The starting design was an antibody Fv modelled against a bacterial MmcQ-like protein, on a largely helical surface. All structures and binding outcomes described here were computed rather than measured.

Target sequence: MRDPIMAYCLSKKGALEDYPFGPLPVVMKVGGKMFALLTIADQKVSHISLKCDPVIAANLREQHEAVQPGYHLNKKHWNTVTIDGSLSEADLQDMIDHSYDLVLNTLPKAKRLAITQRLVSLDGEAT

Starting design: VH: QVQLVQSGAEVKKPGASVKVSCKASGYTFTDYDMNWVRQAPRQGLEWMGMIRPIDGITRYAQKFKDRVTMTRDTSTSTVYMELSSLRSEDTAVYYCARQVNVTDRGKAFDYWGQGTLVTVSS VL: DIVMTQTPLSLSVTPGQPASISCRSSESLDGFLGNTKLYWYLHKPGQPPQLLIYLASNRASGVPDRFSGSGSGTDFTLKISRVEAEDVGVYYCMQNIQGLATFGGGTKVEIK

Computed backbone of the complex, before any changes:
Amino acid sequence: MRDPIMAYCLSKKGALEDYPFGPLPVVMKVGGKMFALLTIADQKVSHISLKCDPVIAANLREQHEAVQPGYHLNKKHWNTVTIDGSLSEADLQDMIDHSYDLVLNTLPKAKRLAITQRLVSLDGEAT
Amino acid sequence: QVQLVQSGAEVKKPGASVKVSCKASGYTFTDYDMNWVRQAPRQGLEWMGMIRPIDGITRYAQKFKDRVTMTRDTSTSTVYMELSSLRSEDTAVYYCARQVNVTDRGKAFDYWGQGTLVTVSS
Amino acid sequence: DIVMTQTPLSLSVTPGQPASISCRSSESLDGFLGNTKLYWYLHKPGQPPQLLIYLASNRASGVPDRFSGSGSGTDFTLKISRVEAEDVGVYYCMQNIQGLATFGGGTKVEIK
């Protein structure tokens, strides 16, 4: 069974795992761009690096020891999160969703729409 | 257009099982989680559990976890909810409801099936 | 389980008059990123439930602007500025902060 954090990353539409730096970290990409970097220890995710709105990122670092500036990443826009049990599964999923959405929105509109299969919708659903 | 079409009404005896289906169309089935919610006569809405169709992961309300099984068939875009060891208090309308997992809508149940009446009587 | 308590249990409203429904949760519903995991549904007679408000204060698509939601933490309100005949039904708040959803007991709205 895959680690639940890795499984959740891969559940995001168009998410692909990649290994640009060797077997670790595992890099999760959407549209060719990274949205999560996972460090594995003892067959479990020990750390996850995620893109974050800079204001939210700063606040999370002040409030949570497990949340630190991105390791070897732009420290304004990325956090590295230690998976030590202090953050719930739901909190981690929210952070993954946030990173994914931020990265997706950096893509050209046509590529973003092709990945999400988003079409114009009367109800405002993601098209 | 998003649609969730559920299987028809069922009448069951106490101790039996029931399996309700919910067929999704109008969207990519594996992109959204699916929930089951029921309403017994003159009662409120009661969440039963959810399934993530891309990998089959489930979560169940504590009340139902020993009697409910949720499954999916990605080839037919269908989720199933099976409730075993039925009792008369399981008489209810059962709904499937699609869950949004994007930041701007949170964990909302945005589209619902038409409901399936399950009657448990001797 | 997070307990959701709605008040009142029922409302009888003259058409065109406002209505207000309260929902309280046993734990904070403020999400980790500042998004409040509170939702409102309307269950009209003979129809499936429909989403009205998501993330405490955002109207779902197609929901008239006479509906508004507010609140944070544990205290939430749904307001209908002018109740119309089609607004009859049972209103439910729901939380989904930890992926184990629970509903309030419901508030029945009727026209008097």

Numbering is sequential along each chain, and binder residues are marked VH or VL. VL Phe32 sat against target Leu60, His64, Leu87, Asp91 and Met95, with VL Leu33 alongside on Asp94, Met95 and His98. Salt bridges joined VH Arg59, VL Lys37 and VH Lys107 to target Glu89, Asp94 and Asp97, respectively, and VH Thr103 hydrogen-bonded to target Asp101. Near the target's N-terminus, VH Ile54 rested on Ser11, the VH Asn101 backbone bonded to Lys12, and VH Asp31 paired with Lys13.

In short, VL Phe32→Trp was predicted to be far worse. The phenyl ring had nestled among target Leu60, Leu87 and Met95, whereas the tryptophan variant could not be placed reliably on the target. The larger indole may not have fitted this partly hydrophobic patch. The starting design remained the baseline.

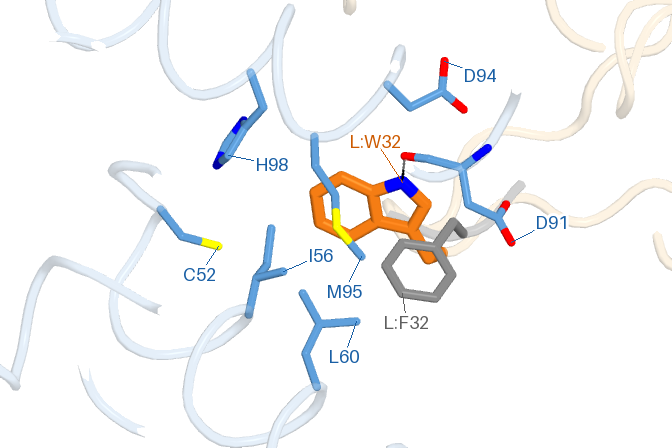
VL Phe32→Trp, with the old side chain in gray, the new one in orange, and target residues including Ile56, Leu60 and Met95 in blue. These views use one predicted model apiece and draw its polar contacts as dashes; the discussion ignores those that don't recur across predictions.

Variant VH Ile54→Phe gave a gain in predicted affinity. Isoleucine had packed only on target Ser11, while phenylalanine also reached Leu10, probably covering more nonpolar surface on that helix. Elsewhere, VH Tyr32 came to rest on target Leu119, and VH Lys107 added a salt bridge to Asp94. This variant became the baseline.

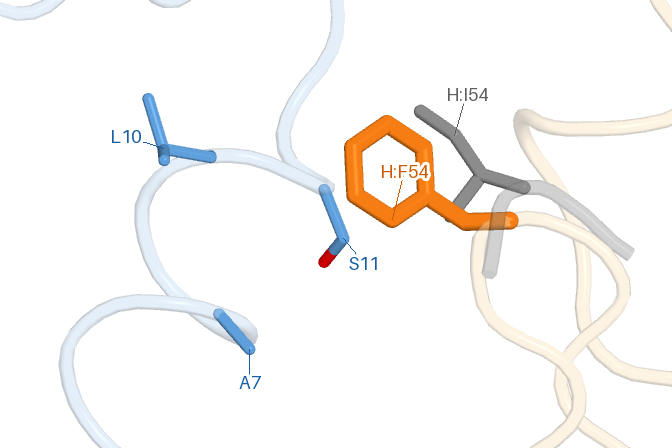
VH Ile54→Phe beside target Ala7, Leu10 and Ser11.

With VH Asp31→Gln and VL Phe32→Trp together, the Fv was predicted to bind far more loosely than the baseline. No dependable binding arrangement emerged. Glutamine removed the charge that had paired with target Lys13, but the tryptophan had already been highly damaging alone, so the effect of the VH change could not be judged. Neither was kept.

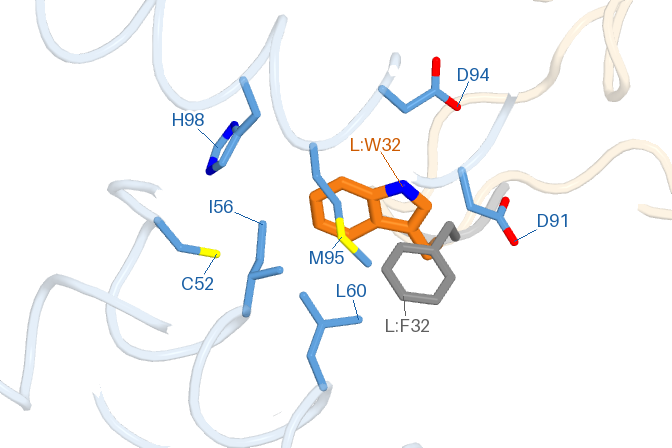
VL Phe32→Trp among target residues including Leu60, Asp91, Met95 and His98.

The computed verdict on VH Lys107→Glu was far worse. Lysine had bridged target Asp94 and Asp97, and with glutamate the placement of the Fv became uncertain. A carboxylate facing this acidic helix would presumably turn attraction into repulsion. The baseline kept its lysine.

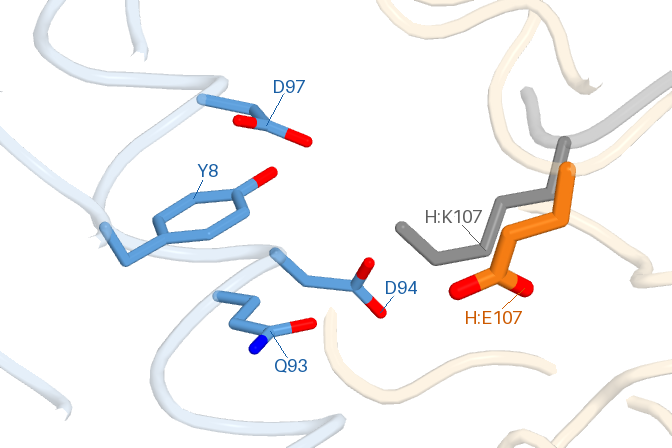
VH Lys107→Glu with target Tyr8, Gln93, Asp94 and Asp97.

Combining VH Arg52→Val with VH Asn101→Arg led to a large loss of predicted affinity. VH Arg52 had only grazed target Ala7, Tyr8, Ser11 and Gln93, and VH Asn101 had bonded to Lys12 through its backbone. The variant yielded no trustworthy complex, leaving the cause unresolved between the two changes, and both were dropped.

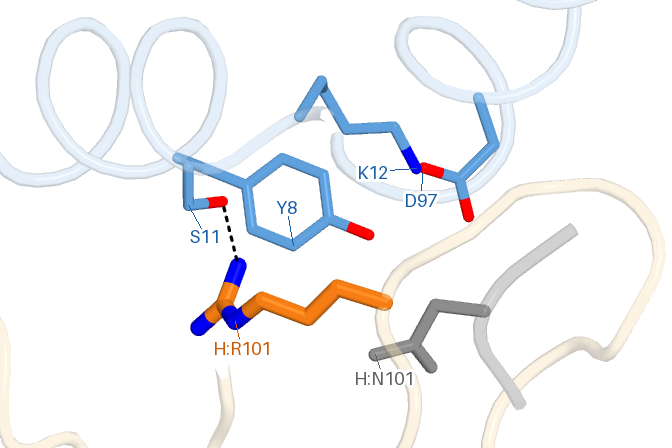
VH Asn101→Arg with target Tyr8, Ser11, Lys12 and Asp97.

As for VH Val102→Asp, the variant was predicted to bind more tightly. Valine had scarcely reached target Asp101, and aspartate only brushed target Asp97 and Asp101, so local contacts did not explain the gain. The Fv shifted, however. VH Asp31 exchanged its salt bridge to target Lys13 for one to Arg118, VH Tyr32 left Leu119 to pack against and hydrogen-bond with Lys13, and VH Thr103 lost a bond to the His98 backbone. The benefit may have come from this resettling. The change was carried forward.

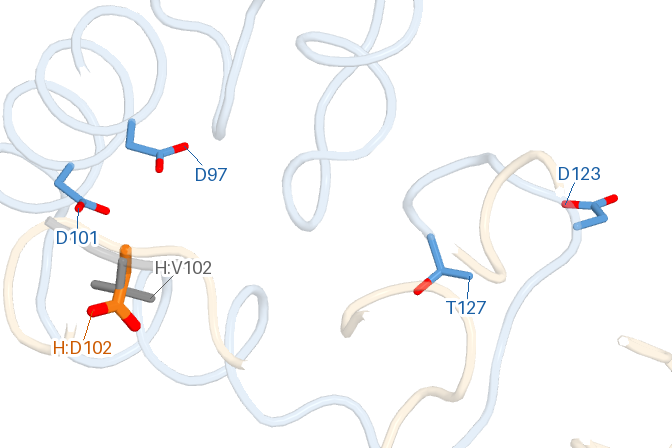
VH Val102→Asp with target Asp97, Asp101, Asp123 and Thr127.

Put briefly, the prediction for VL Phe32→Tyr was far worse. Tyrosine still met target Leu60, His64, Leu87 and Asp91, but both it and VL Leu33 lacked the earlier packing on Met95. The added hydroxyl was plausibly too bulky or too polar for the patch. The baseline was unchanged.

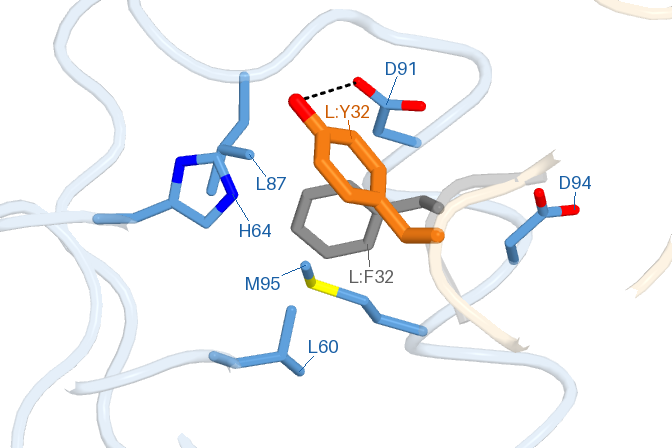
VL Phe32→Tyr among target residues including Leu60, His64, Leu87 and Met95.

The variant carrying VH Lys107→Arg and VL Phe32→Ile showed a predicted affinity gain. In the shifted baseline, VH Lys107 had only skimmed the target. Arginine formed a salt bridge with target Asp94, lay against Ala90 and hydrogen-bonded to its backbone, as suits a longer side chain with several hydrogen-bond donors. VL Ile32 gave up Leu87 but held Leu60, His64, Asp91 and Met95, although VL Leu33 lost Met95. Neither change was tested alone, so the credit could not be divided. Both entered the baseline.

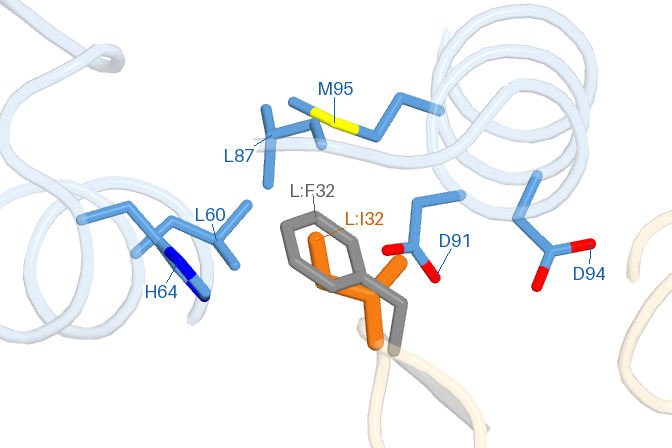
VL Phe32→Ile among target residues including Leu60, His64, Asp91 and Met95.

With VH Asn101→Asp and VH Thr103→Val, binding was predicted to be looser. The new VH aspartate packed against target Lys13 and formed a salt bridge with it, but the backbone bond to Lys12 disappeared. The valine lay on target Asp97, without the hydrogen bonds and packing that threonine had made with target Asp101. These losses may have outweighed the new charge pair, though neither change could be blamed separately. Both were set aside.

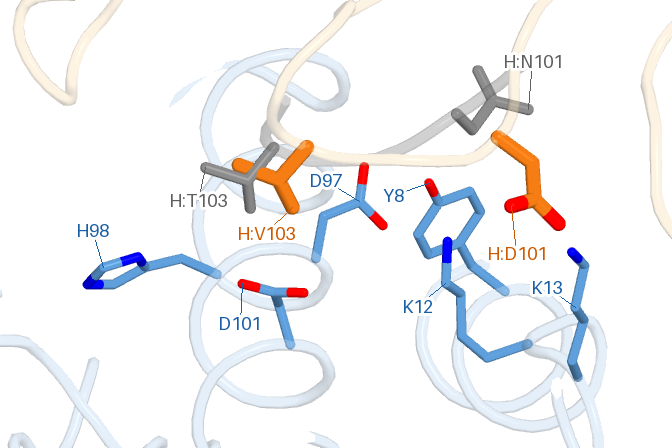
VH Asn101→Asp and VH Thr103→Val with target residues including Lys12, Lys13, Asp97 and Asp101.

In a word, the predicted effect of VH Thr28→Gln was neutral. A hydrogen bond to the backbone of target Leu119 gave way to packing on Arg118, apparently a roughly even exchange. Threonine stayed in the baseline.

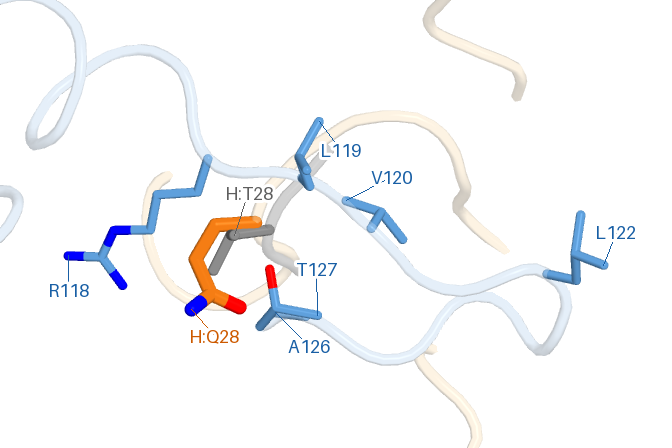
VH Thr28→Gln near target residues including Arg118, Leu119 and Val120.

Variant VH Asn101→Ser was about level with the baseline in predicted affinity. Serine preserved the hydrogen bond to target Lys12, which came from the binder's backbone and so probably did not need the asparagine side chain. The change was not adopted.

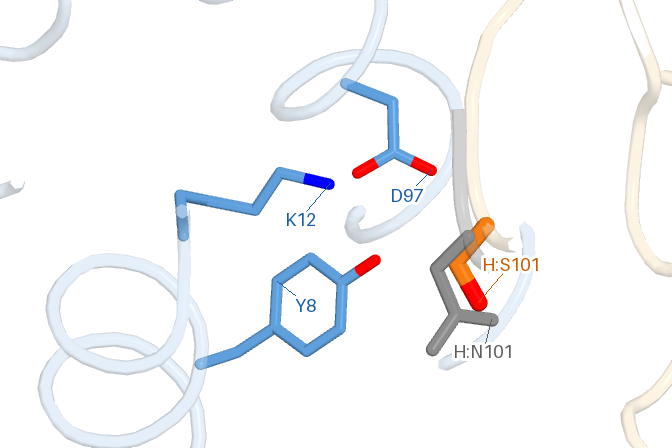
VH Asn101→Ser with target Tyr8, Lys12 and Asp97.

For VH Arg107→Pro, modelled binding was far looser. The arginine's interactions with target Ala90 and Asp94 vanished, and proline made no lasting contact. VH Asn101 also lost its bond to Lys12, while VH Thr103 gained bonds to the backbones of Asp97 and His98. Besides removing the positive charge, proline may have reshaped CDR-H3. Arginine was retained.

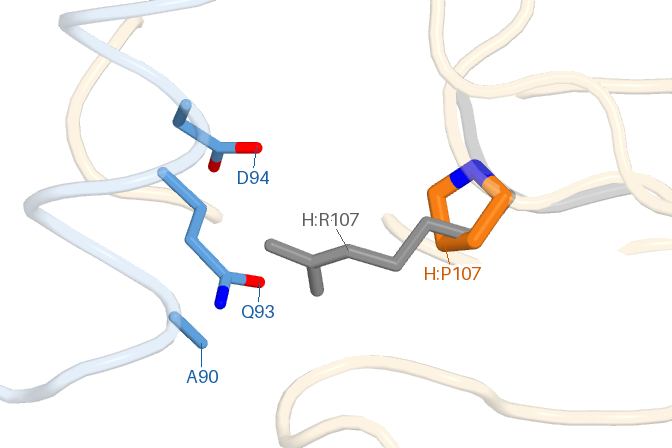
VH Arg107→Pro with target Ala90, Gln93 and Asp94.

Summed up, VH Arg52→Phe was computed to be far worse. In this baseline the arginine lay against target Tyr8. Phenylalanine settled on Ser11 instead, and VH Phe54 picked up Ala7. Arginine can interact favorably with an aromatic ring, and the new packing seemingly could not replace that contact. The baseline stood.

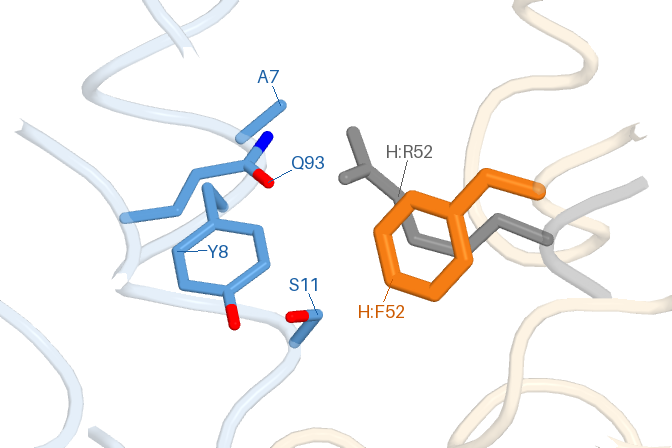
VH Arg52→Phe with target Ala7, Tyr8, Ser11 and Gln93.

Variant VH Arg52→His brought a loss of predicted affinity. Histidine had no stable hold on the target, although VH Phe54 gained contact with Ala7 and VH Ile57 with Pro4. Like phenylalanine, it failed to engage Tyr8, suggesting that arginine's reach or charge mattered. The contacts did not explain why histidine cost less. The change was discarded.

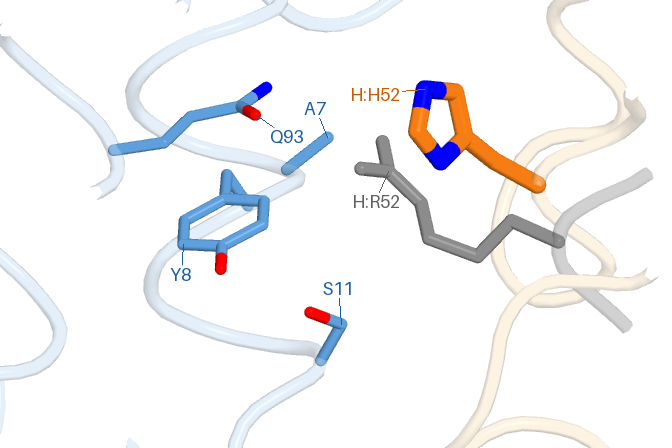
VH Arg52→His with target Ala7, Tyr8, Ser11 and Gln93.

The best design overall carried VH Ile54→Phe, VH Val102→Asp, VH Lys107→Arg and VL Phe32→Ile. It was predicted to bind far better than the starting design, and its interface was modelled with confidence.

Final design: VH: QVQLVQSGAEVKKPGASVKVSCKASGYTFTDYDMNWVRQAPRQGLEWMGMIRPFDGITRYAQKFKDRVTMTRDTSTSTVYMELSSLRSEDTAVYYCARQVNDTDRGRAFDYWGQGTLVTVSS VL: DIVMTQTPLSLSVTPGQPASISCRSSESLDGILGNTKLYWYLHKPGQPPQLLIYLASNRASGVPDRFSGSGSGTDFTLKISRVEAEDVGVYYCMQNIQGLATFGGGTKVEIK

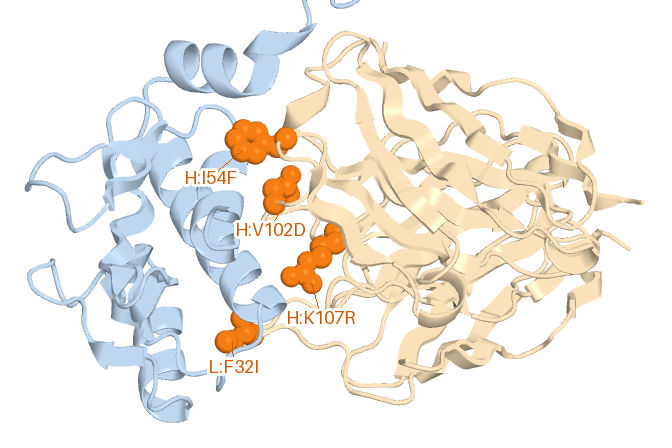
The whole final complex, with the target in pale blue, the binder in pale orange, and side chains that differ from the start as orange spheres.

Against this target, the predictions favored positive side chains facing Glu89 and Asp94, supplied by VH Arg59, VH Arg107 and VL Lys37. The patch around target Leu60 and Met95 suited a nonpolar residue of moderate size at VL position 32, either phenylalanine or, in the company of VH Arg107, isoleucine. Along the target's N-terminal helix, the preferred residues were VH Arg52 against Tyr8 and VH Phe54 over Leu10 and Ser11. Aspartate was favored over valine at VH position 102, perhaps indirectly, with VH Asp31 and VH Tyr32 engaging target Arg118 and Lys13. VH Asn101 and VH Thr103 provided hydrogen bonds to target Lys12 and Asp101.

Glutamine at VH position 28 and serine at VH position 101 were tolerated. The predictions disfavored tryptophan or tyrosine at VL position 32, glutamate or proline at VH position 107, phenylalanine or histidine at VH position 52, and the pairing of VH Asp101 with VH Val103.